Side-chain edits to a minibinder against a YceI family protein

The surface covered by the binder consisted of a stretch of helix, bearing charged and polar side chains, and an adjoining loop region with a run of aliphatic ones. It belongs to a YceI family protein from Chitinophagaceae, and the sequence used may represent a single domain. All structures and changes in binding described here came from computational prediction, not from laboratory measurement.

Target sequence: MKKLFIQTLTLIVLLTSCKKTNENKTEHYAINTPNTAIEWKGYLLSGYFNKGTFSVDGSDLRVKDGQVTGGSFSIPISSINVVNLDGPPKEQLESHLKSQDFFNILLHPTASFKITAVEPYSATGQDAVSGANYLITGRFTLLGVTKSISFPGRIIVAANTLQAEAMFTINRVDYGMSYAADPALGEHHILPTVDIHLNITATKQ

Starting minibinder, 77 residues: MEEELEKLKKRDPKLYKRAKKLLEEAEADPKLSPEGRKEFYTYFRHFLEYVLQGDYDEEKAEIVYENLAKLYEELRR

Co-folded model of the target and the binder:
Amino acid sequence: MKKLFIQTLTLIVLLTSCKKTNENKTEHYAINTPNTAIEWKGYLLSGYFNKGTFSVDGSDLRVKDGQVTGGSFSIPISSINVVNLDGPPKEQLESHLKSQDFFNILLHPTASFKITAVEPYSATGQDAVSGANYLITGRFTLLGVTKSISFPGRIIVAANTLQAEAMFTINRVDYGMSYAADPALGEHHILPTVDIHLNITATKQ
Amino acid sequence: MEEELEKLKKRDPKLYKRAKKLLEEAEADPKLSPEGRKEFYTYFRHFLEYVLQGDYDEEKAEIVYENLAKLYEELRR
Repeated sequence: MKKLFIQTLTLIVLLTSCKKTNENKTEHYAINTPNTAIEWKGYLLSGYFNKGTFSVDGSDLRVKDGQVTGGSFSIPISSINVVNLDGPPKEQLESHLKSQDFFNILLHPTASFKITAVEPYSATGQDAVSGANYLITGRFTLLGVTKSISFPGRIIVAANTLQAEAMFTINRVDYGMSYAADPALGEHHILPTVDIHLNITATKQ
Repeated sequence: MEEELEKLKKRDPKLYKRAKKLLEEAEADPKLSPEGRKEFYTYFRHFLEYVLQGDYDEEKAEIVYENLAKLYEELRR
């Protein structure tokens, strides 16, 4: 009888010893490239626009206690994809965007973003992304010029996945991308403001 | 493209030899798809435009050549 009680207690103790003591460890999430989109939209003065995408290559998202604490993203300029045009016009625009007039791919083959802060954000009724819950701050490098930018976004960390969405603008002239940025060009003027829409999917490593 | 290559030959004969060899390699490369070869020619035109501009910078020209060669290797995969 005493051996049976000791064995039963030992089994119960072993089963109860499996705790979640590791909840404070940093977890790593990698971008799911096929399910991630960086959309850009640039405007002519008239309101006409060109629209496209970039891919993300190489990333590390750090999560602690269900919250993003840091991360970095590499954006190969060779991944630029114009989506509002087809055939030769598409090819011509992509070539021009890769030239010295815009992304200057041969001198600056990548753009990058490094997260420096992720802070709780109280959603307003006027946020660009519904349910925005964090203010994301990071260092954005374009054409070798680095600027700190901040924008609200929605970040949802689930058991094995991370989803993020953000919508914001950049000023391309702040990075030295000044082609057609003179308003005196009239109908040939390309606005400095570029609309950005991020849809990020990441998987726990 | 011949005209620009002759200008490069006069400006920087060593870079010209490297660039000409890379161009000939890409023209004959069975690993390049037709689309990949077309994109390489686009990058090669951008390369020539950069290194032939009036503000020639030998250090930046080397960076630009190295990135051209790297983009070529990516197109071959």

In the starting model, the binder's third helix lay against the target helix. Binder residues K38 and E39 formed salt bridges with target E91 and K98, respectively, and T42 rested on target S95. Binder Y43 hydrogen-bonded to K98 and touched I105, H46 hydrogen-bonded to the S95 backbone and touched S99, and Y50 reached Q100 and L107. From the binder's fourth helix, K60, V64, N67 and L71 covered target I105, L106, L107 and P109. Throughout, residues numbered up to 77 are the binder's and higher numbers are the target's. Each round edited the best design so far and was judged against it.

1. According to the structural model, K60Y greatly decreased binding to the target. K60, on the fourth helix, had lain against target L107, and with tyrosine there the binder could not be placed reliably. A rigid ring may fit poorly where a flexible lysine had sufficed. The starting design was retained.

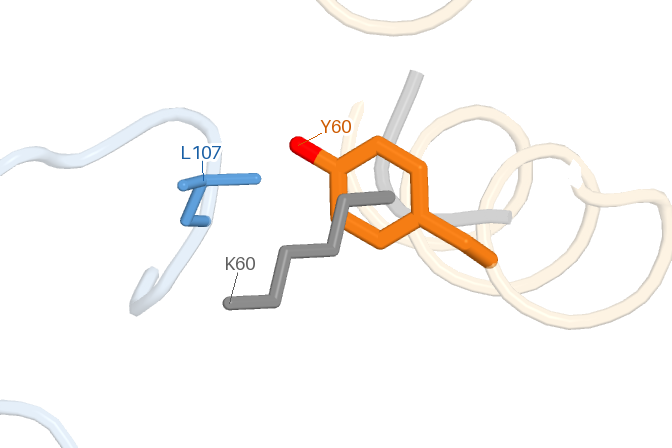
K60Y beside target L107, with the old side chain in gray, the new one in orange and target residues in blue. Only one of the repeated predictions is pictured each time, with dashes for its possible hydrogen bonds; only those that persist from model to model count as bonds in the text.

2. The predicted binding outcome for Y50F+V64R, relative to the starting design, was a large loss. Y50 had contacted target Q100 and L107, and V64 had sat against L106 and L107, but the variant had no dependable bound arrangement. A long, charged arginine facing two leucines was a plausible cause, although the paired edits could not be separated. Neither was kept.

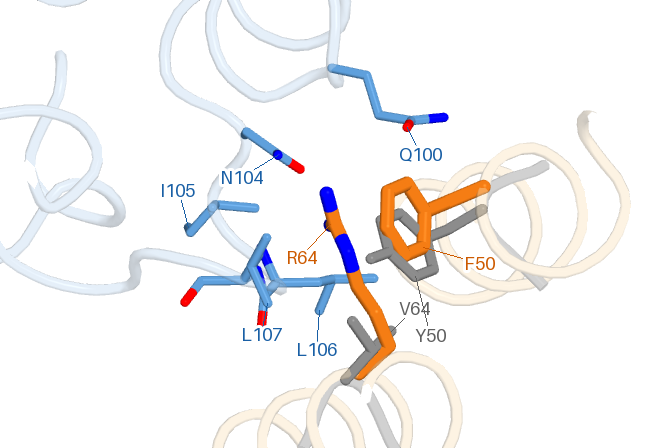
Y50F+V64R laid onto the earlier design's pose, with target Q100 and N104 to L107.

3. When it came to Y50F+L68M, predicted binding improved. F50 preserved the contacts with target Q100 and L107, while M68, on the fourth helix, settled against L106, which leucine had only grazed. Binder H46 also gained contact with L106, and Y43 lost its hydrogen bond to K98. Removing a hydroxyl and adding a longer nonpolar side chain may both have suited the leucine-rich loop. The pair was carried forward as the best design so far.

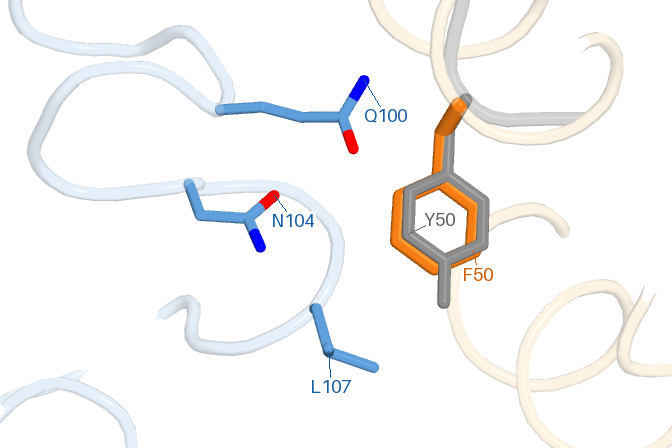
Y50F with target Q100, N104 and L107.

4. In the model, F50K sharply weakened binding. The phenyl ring had spanned target Q100 and L107, and without it no convincing complex emerged. Lysine offers less nonpolar surface and would bring a charge close to L107, which may explain the result. F50 was retained.

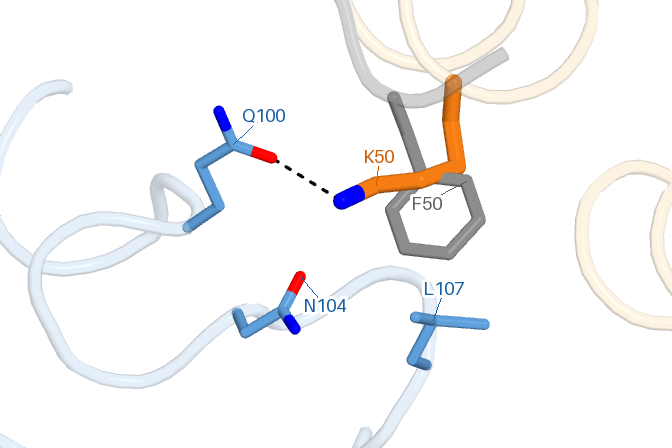
F50K with target Q100, N104 and L107.

5. For K7R+E49K, the computed outcome was essentially a wash. Position 7, on the first helix, made no persistent contact with the target as either residue, and position 49 only brushed target Q100 with either charge. Both seemed too peripheral to matter much, and even the loss of the contact between M68 and L106 carried no evident cost. The edits were not adopted.

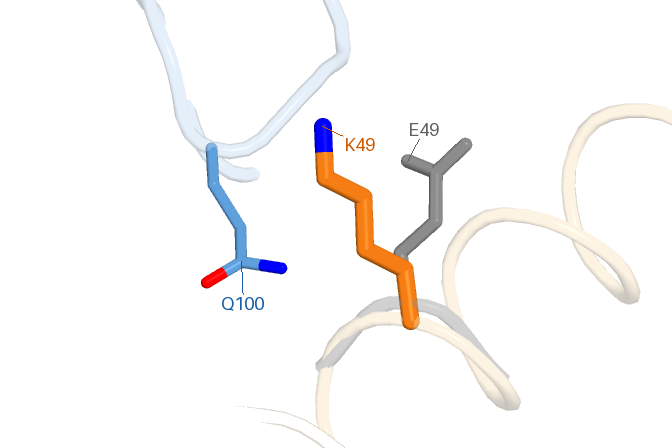
E49K beside target Q100.

6. With E49K+I63D, predicted binding became much worse. K49 again only brushed target Q100. I63, on the fourth helix, had lightly touched L106 and L107, whereas D63 grazed L106 alone, and the contacts of K60 with L107 and M68 with L106 disappeared. Since E49K had been tolerated in round 5, the likelier cause was a carboxylate at the edge of a hydrophobic patch. The round 3 design stood.

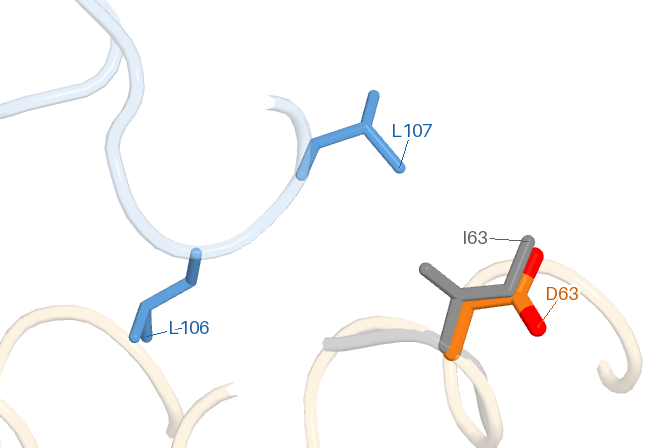
I63D with target L106 and L107.

7. The model indicated that F50Y+V64A decreased binding. Y50 kept target L107 but lost Q100, and alanine scarcely reached the two leucines that V64 had covered. Binder H46 and M68 also lost contact with L106. Thinner packing over the loop was consistent with the decline, though it could not be assigned to either edit. Both were discarded.

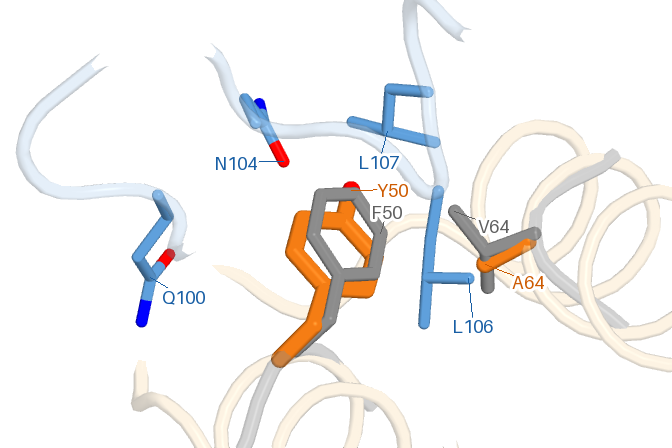
F50Y+V64A with target Q100, N104, L106 and L107.

8. The expected result of Y43F, against the best design so far, was a large loss of binding. Both rings rested on target I105, and the hydrogen bond from Y43 to K98 had already gone in round 3. The edit removed only a hydroxyl, and the contacts did not explain why that mattered so much. Y43 was kept.

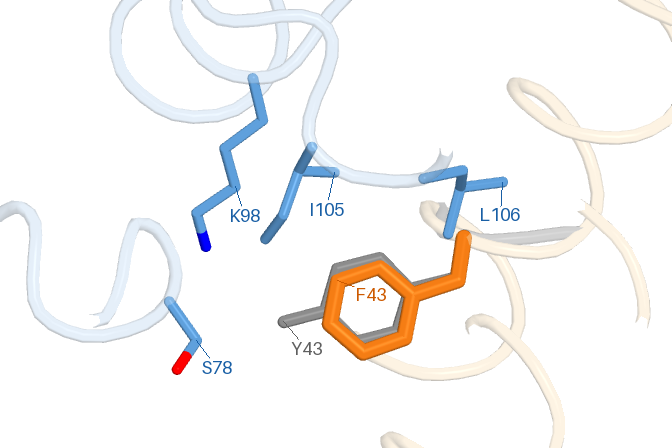
Y43F with target S78, K98, I105 and L106.

9. As for F50Y+L71I, modelled binding fell steeply. Y50 again touched target L107 alone, while I71, on the fourth helix, gave up I105 and only skimmed L106. The E39 salt bridge to K98 was lost, as were the contacts of T42 with S95 and N67 with P109, and a new backbone hydrogen bond between E49 and Q100 did not compensate. Such scattered changes suggested that the binder had shifted, perhaps because β-branched isoleucine could not reproduce leucine's reach. The pair was rejected.

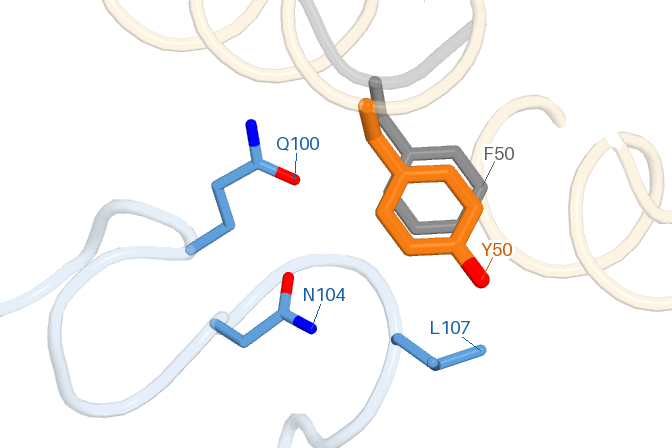
F50Y with target Q100, N104 and L107.

10. According to the prediction, Y43W+E49K greatly reduced binding. Y43 had lain on target I105 and E49 had just reached Q100, but the variant's position on the target was uncertain. Given round 5, suspicion fell mainly on tryptophan, whose larger ring may not have fitted beside I105. Neither edit was retained.

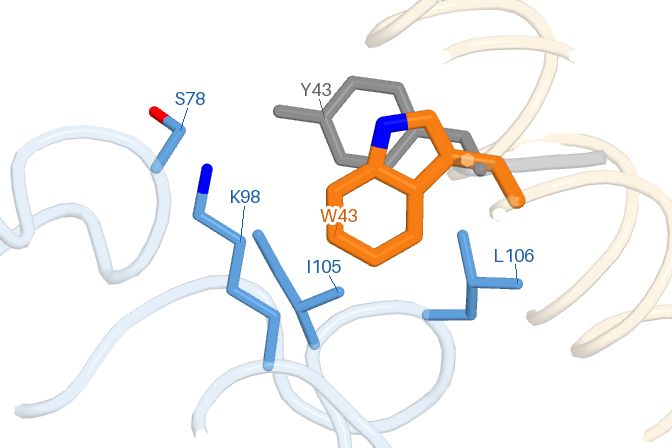
Y43W with target S78, K98, I105 and L106.

11. The computed binding outcome for F50Y alone was a loss. Tyrosine held target Q100 this time but not L107; as in rounds 7 and 9, it kept only one of phenylalanine's two partners. This reversal isolated a preference for F50 in the presence of M68, possibly because the hydroxyl hindered the ring's seating. It also meant that the decline in round 7 need not have come from V64A. F50 stayed.

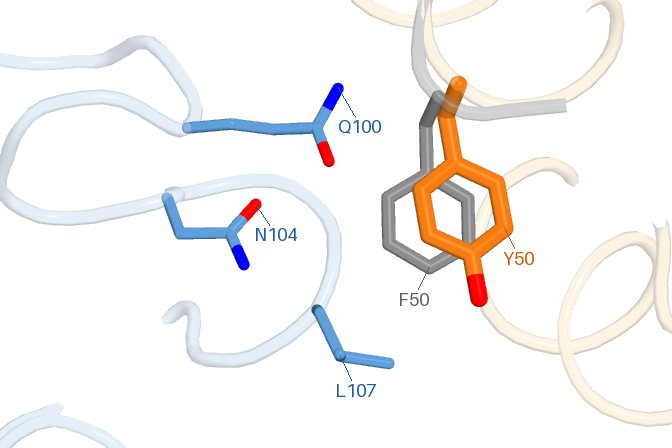
F50Y with target Q100, N104 and L107.

12. Turning to I63Y, predicted binding got far worse. Tyrosine made fuller contact with target L107 than isoleucine had, but K60 lost L107 and M68 lost L106, just as in round 6. With both aspartate and tyrosine faring badly, I63 may have served to support its neighbours over the loop despite its own light contact. It was left in place.

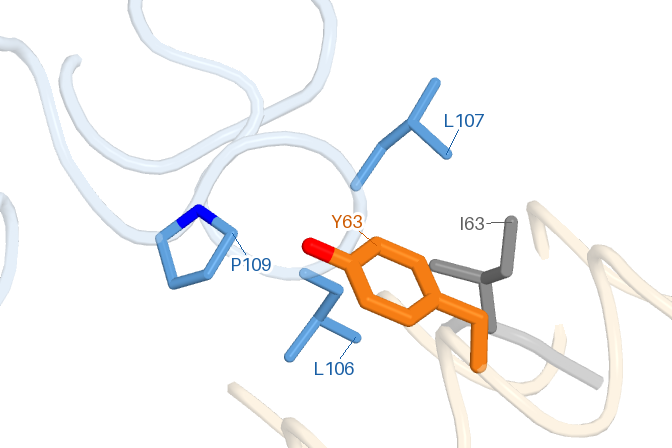
I63Y with target L106, L107 and P109.

13. The structural model had H46Y+V64A decreasing binding. On the third helix, Y46 kept histidine's hydrogen bond to the target S95 backbone and its contacts with K98, S99 and L106, adding a further hydrogen bond to S95 and contact with I105. Binder Q53 also bonded to Q100. However, A64 hardly reached L106 and L107, and T42, K60 and M68 lost their contacts with S95, L107 and L106, respectively. The extra hydrogen bonds may not have offset the lost packing, but the effect of H46Y itself remained unresolved. The pair was dropped.

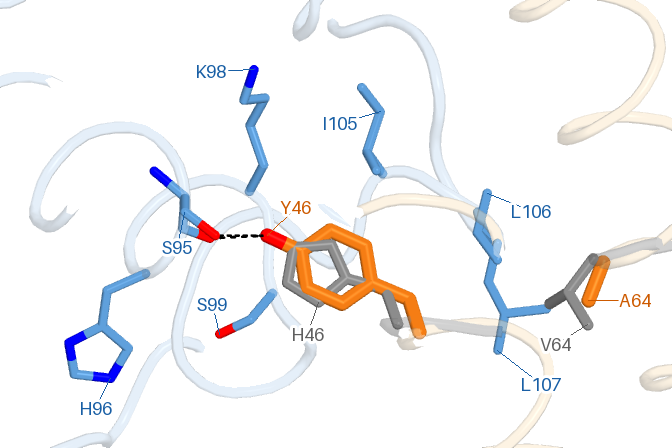
H46Y+V64A with target S95, H96, K98, S99 and I105 to L107.

14. For Y43M, the predicted outcome was a loss of binding. Methionine left target I105 and only grazed L106, and binder H46 lost its own contact with L106. Yet the penalty was smaller than for phenylalanine, which had kept I105, so that contact alone could not account for the preference for tyrosine. Y43 again remained.

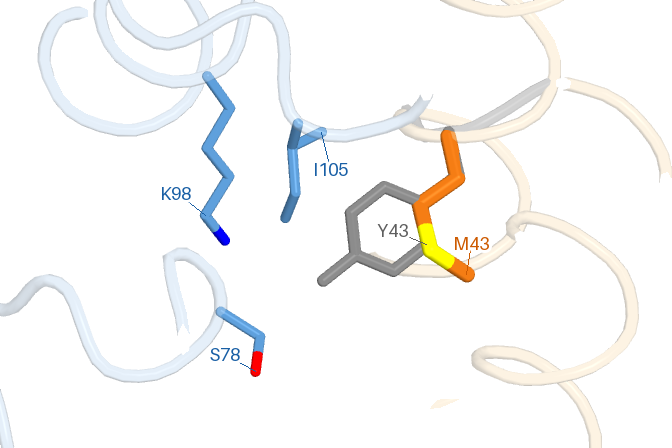
Y43M with target S78, K98 and I105.

15. When it came to E39V+N67R, expected binding dropped severely. E39 had paired with target K98, while N67 had hydrogen-bonded to the L106 backbone and lain against L106 and P109. No reliable complex was obtained. Valine cannot form a salt bridge, and arginine was probably too long to replace asparagine, so either edit could have been responsible. Neither went forward.

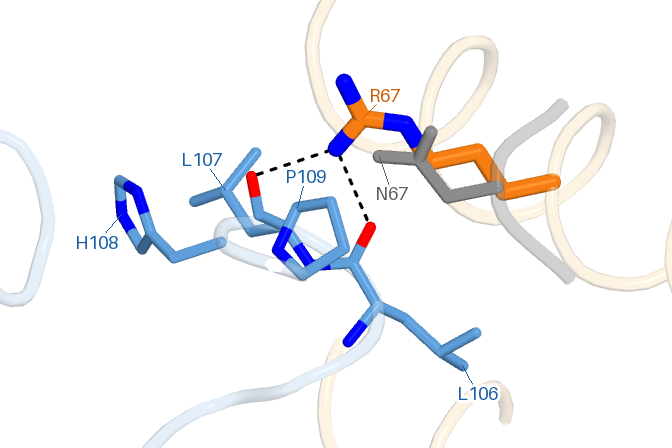
N67R with target L106, L107, H108 and P109.

16. According to the model, H46F greatly increased binding. Phenylalanine gave up the hydrogen bond to the target S95 backbone, but kept K98, S99 and L106 and additionally reached I105. Binder T42 lost contact with S95. A nonpolar ring lying between the aliphatic part of K98 and the hydrophobic loop was apparently worth more than the hydrogen bond. H46F was added to the best design so far.

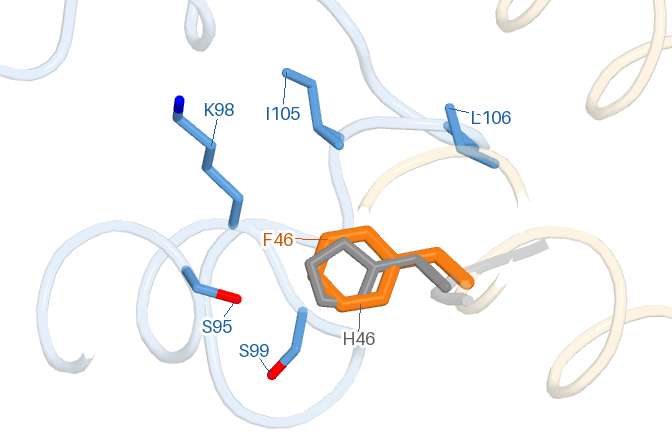
H46F with target S95, K98, S99, I105 and L106.

17. The modelled binding outcome for E39R, compared with the round 16 design, was a large loss. E39 had formed a salt bridge with target K98, and after the charge reversal the binder found no well-defined position. Replacing an attraction with two facing positive charges was the likely reason. E39 was retained.

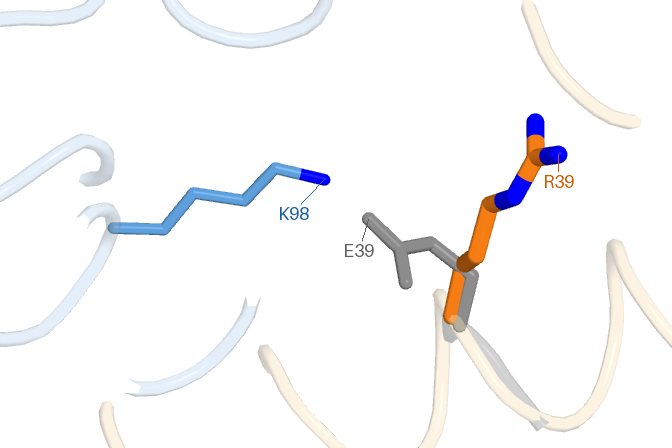
E39R laid onto the earlier design's pose, beside target K98.

The best design overall was that of round 16, carrying H46F+Y50F+L68M. Its interface was modelled with confidence, and its predicted binding was far better than that of the starting design.

Final sequence: MEEELEKLKKRDPKLYKRAKKLLEEAEADPKLSPEGRKEFYTYFRFFLEFVLQGDYDEEKAEIVYENMAKLYEELRR

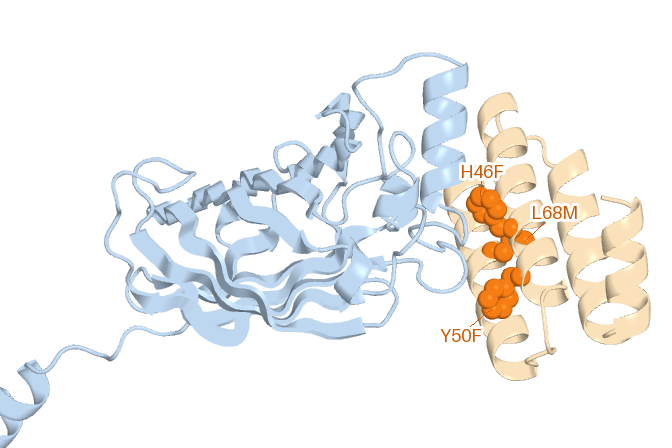
The final complex, with the target in pale blue, the binder in pale orange and side chains that differ from the start as orange spheres.

Taken together, the predictions favored nonpolar coverage of target I105, L106 and L107, flanked by complementary charges. On the binder's third helix, this meant phenylalanine at 46, against K98, S99, I105 and L106, and at 50, against Q100 and L107. Tyrosine at 43, resting on I105 and L106, outperformed every replacement tried, for reasons that remained unclear. An acidic residue at 39 faced target K98, and K38, which was never varied, paired with E91.

On the fourth helix, the favored design placed the aliphatic V64, M68 and L71 over the loop and used N67 to hydrogen-bond to the L106 backbone, although none of these positions was edited in isolation. The predictions argued against tyrosine at 50, 60 or 63, lysine at 50 and a positive charge opposite K98. They also suggested, from paired edits only, avoiding arginine at 64 or 67, aspartate at 63, alanine at 64 and isoleucine at 71. Close nonpolar fit generally appeared to count for more than additional hydrogen bonds.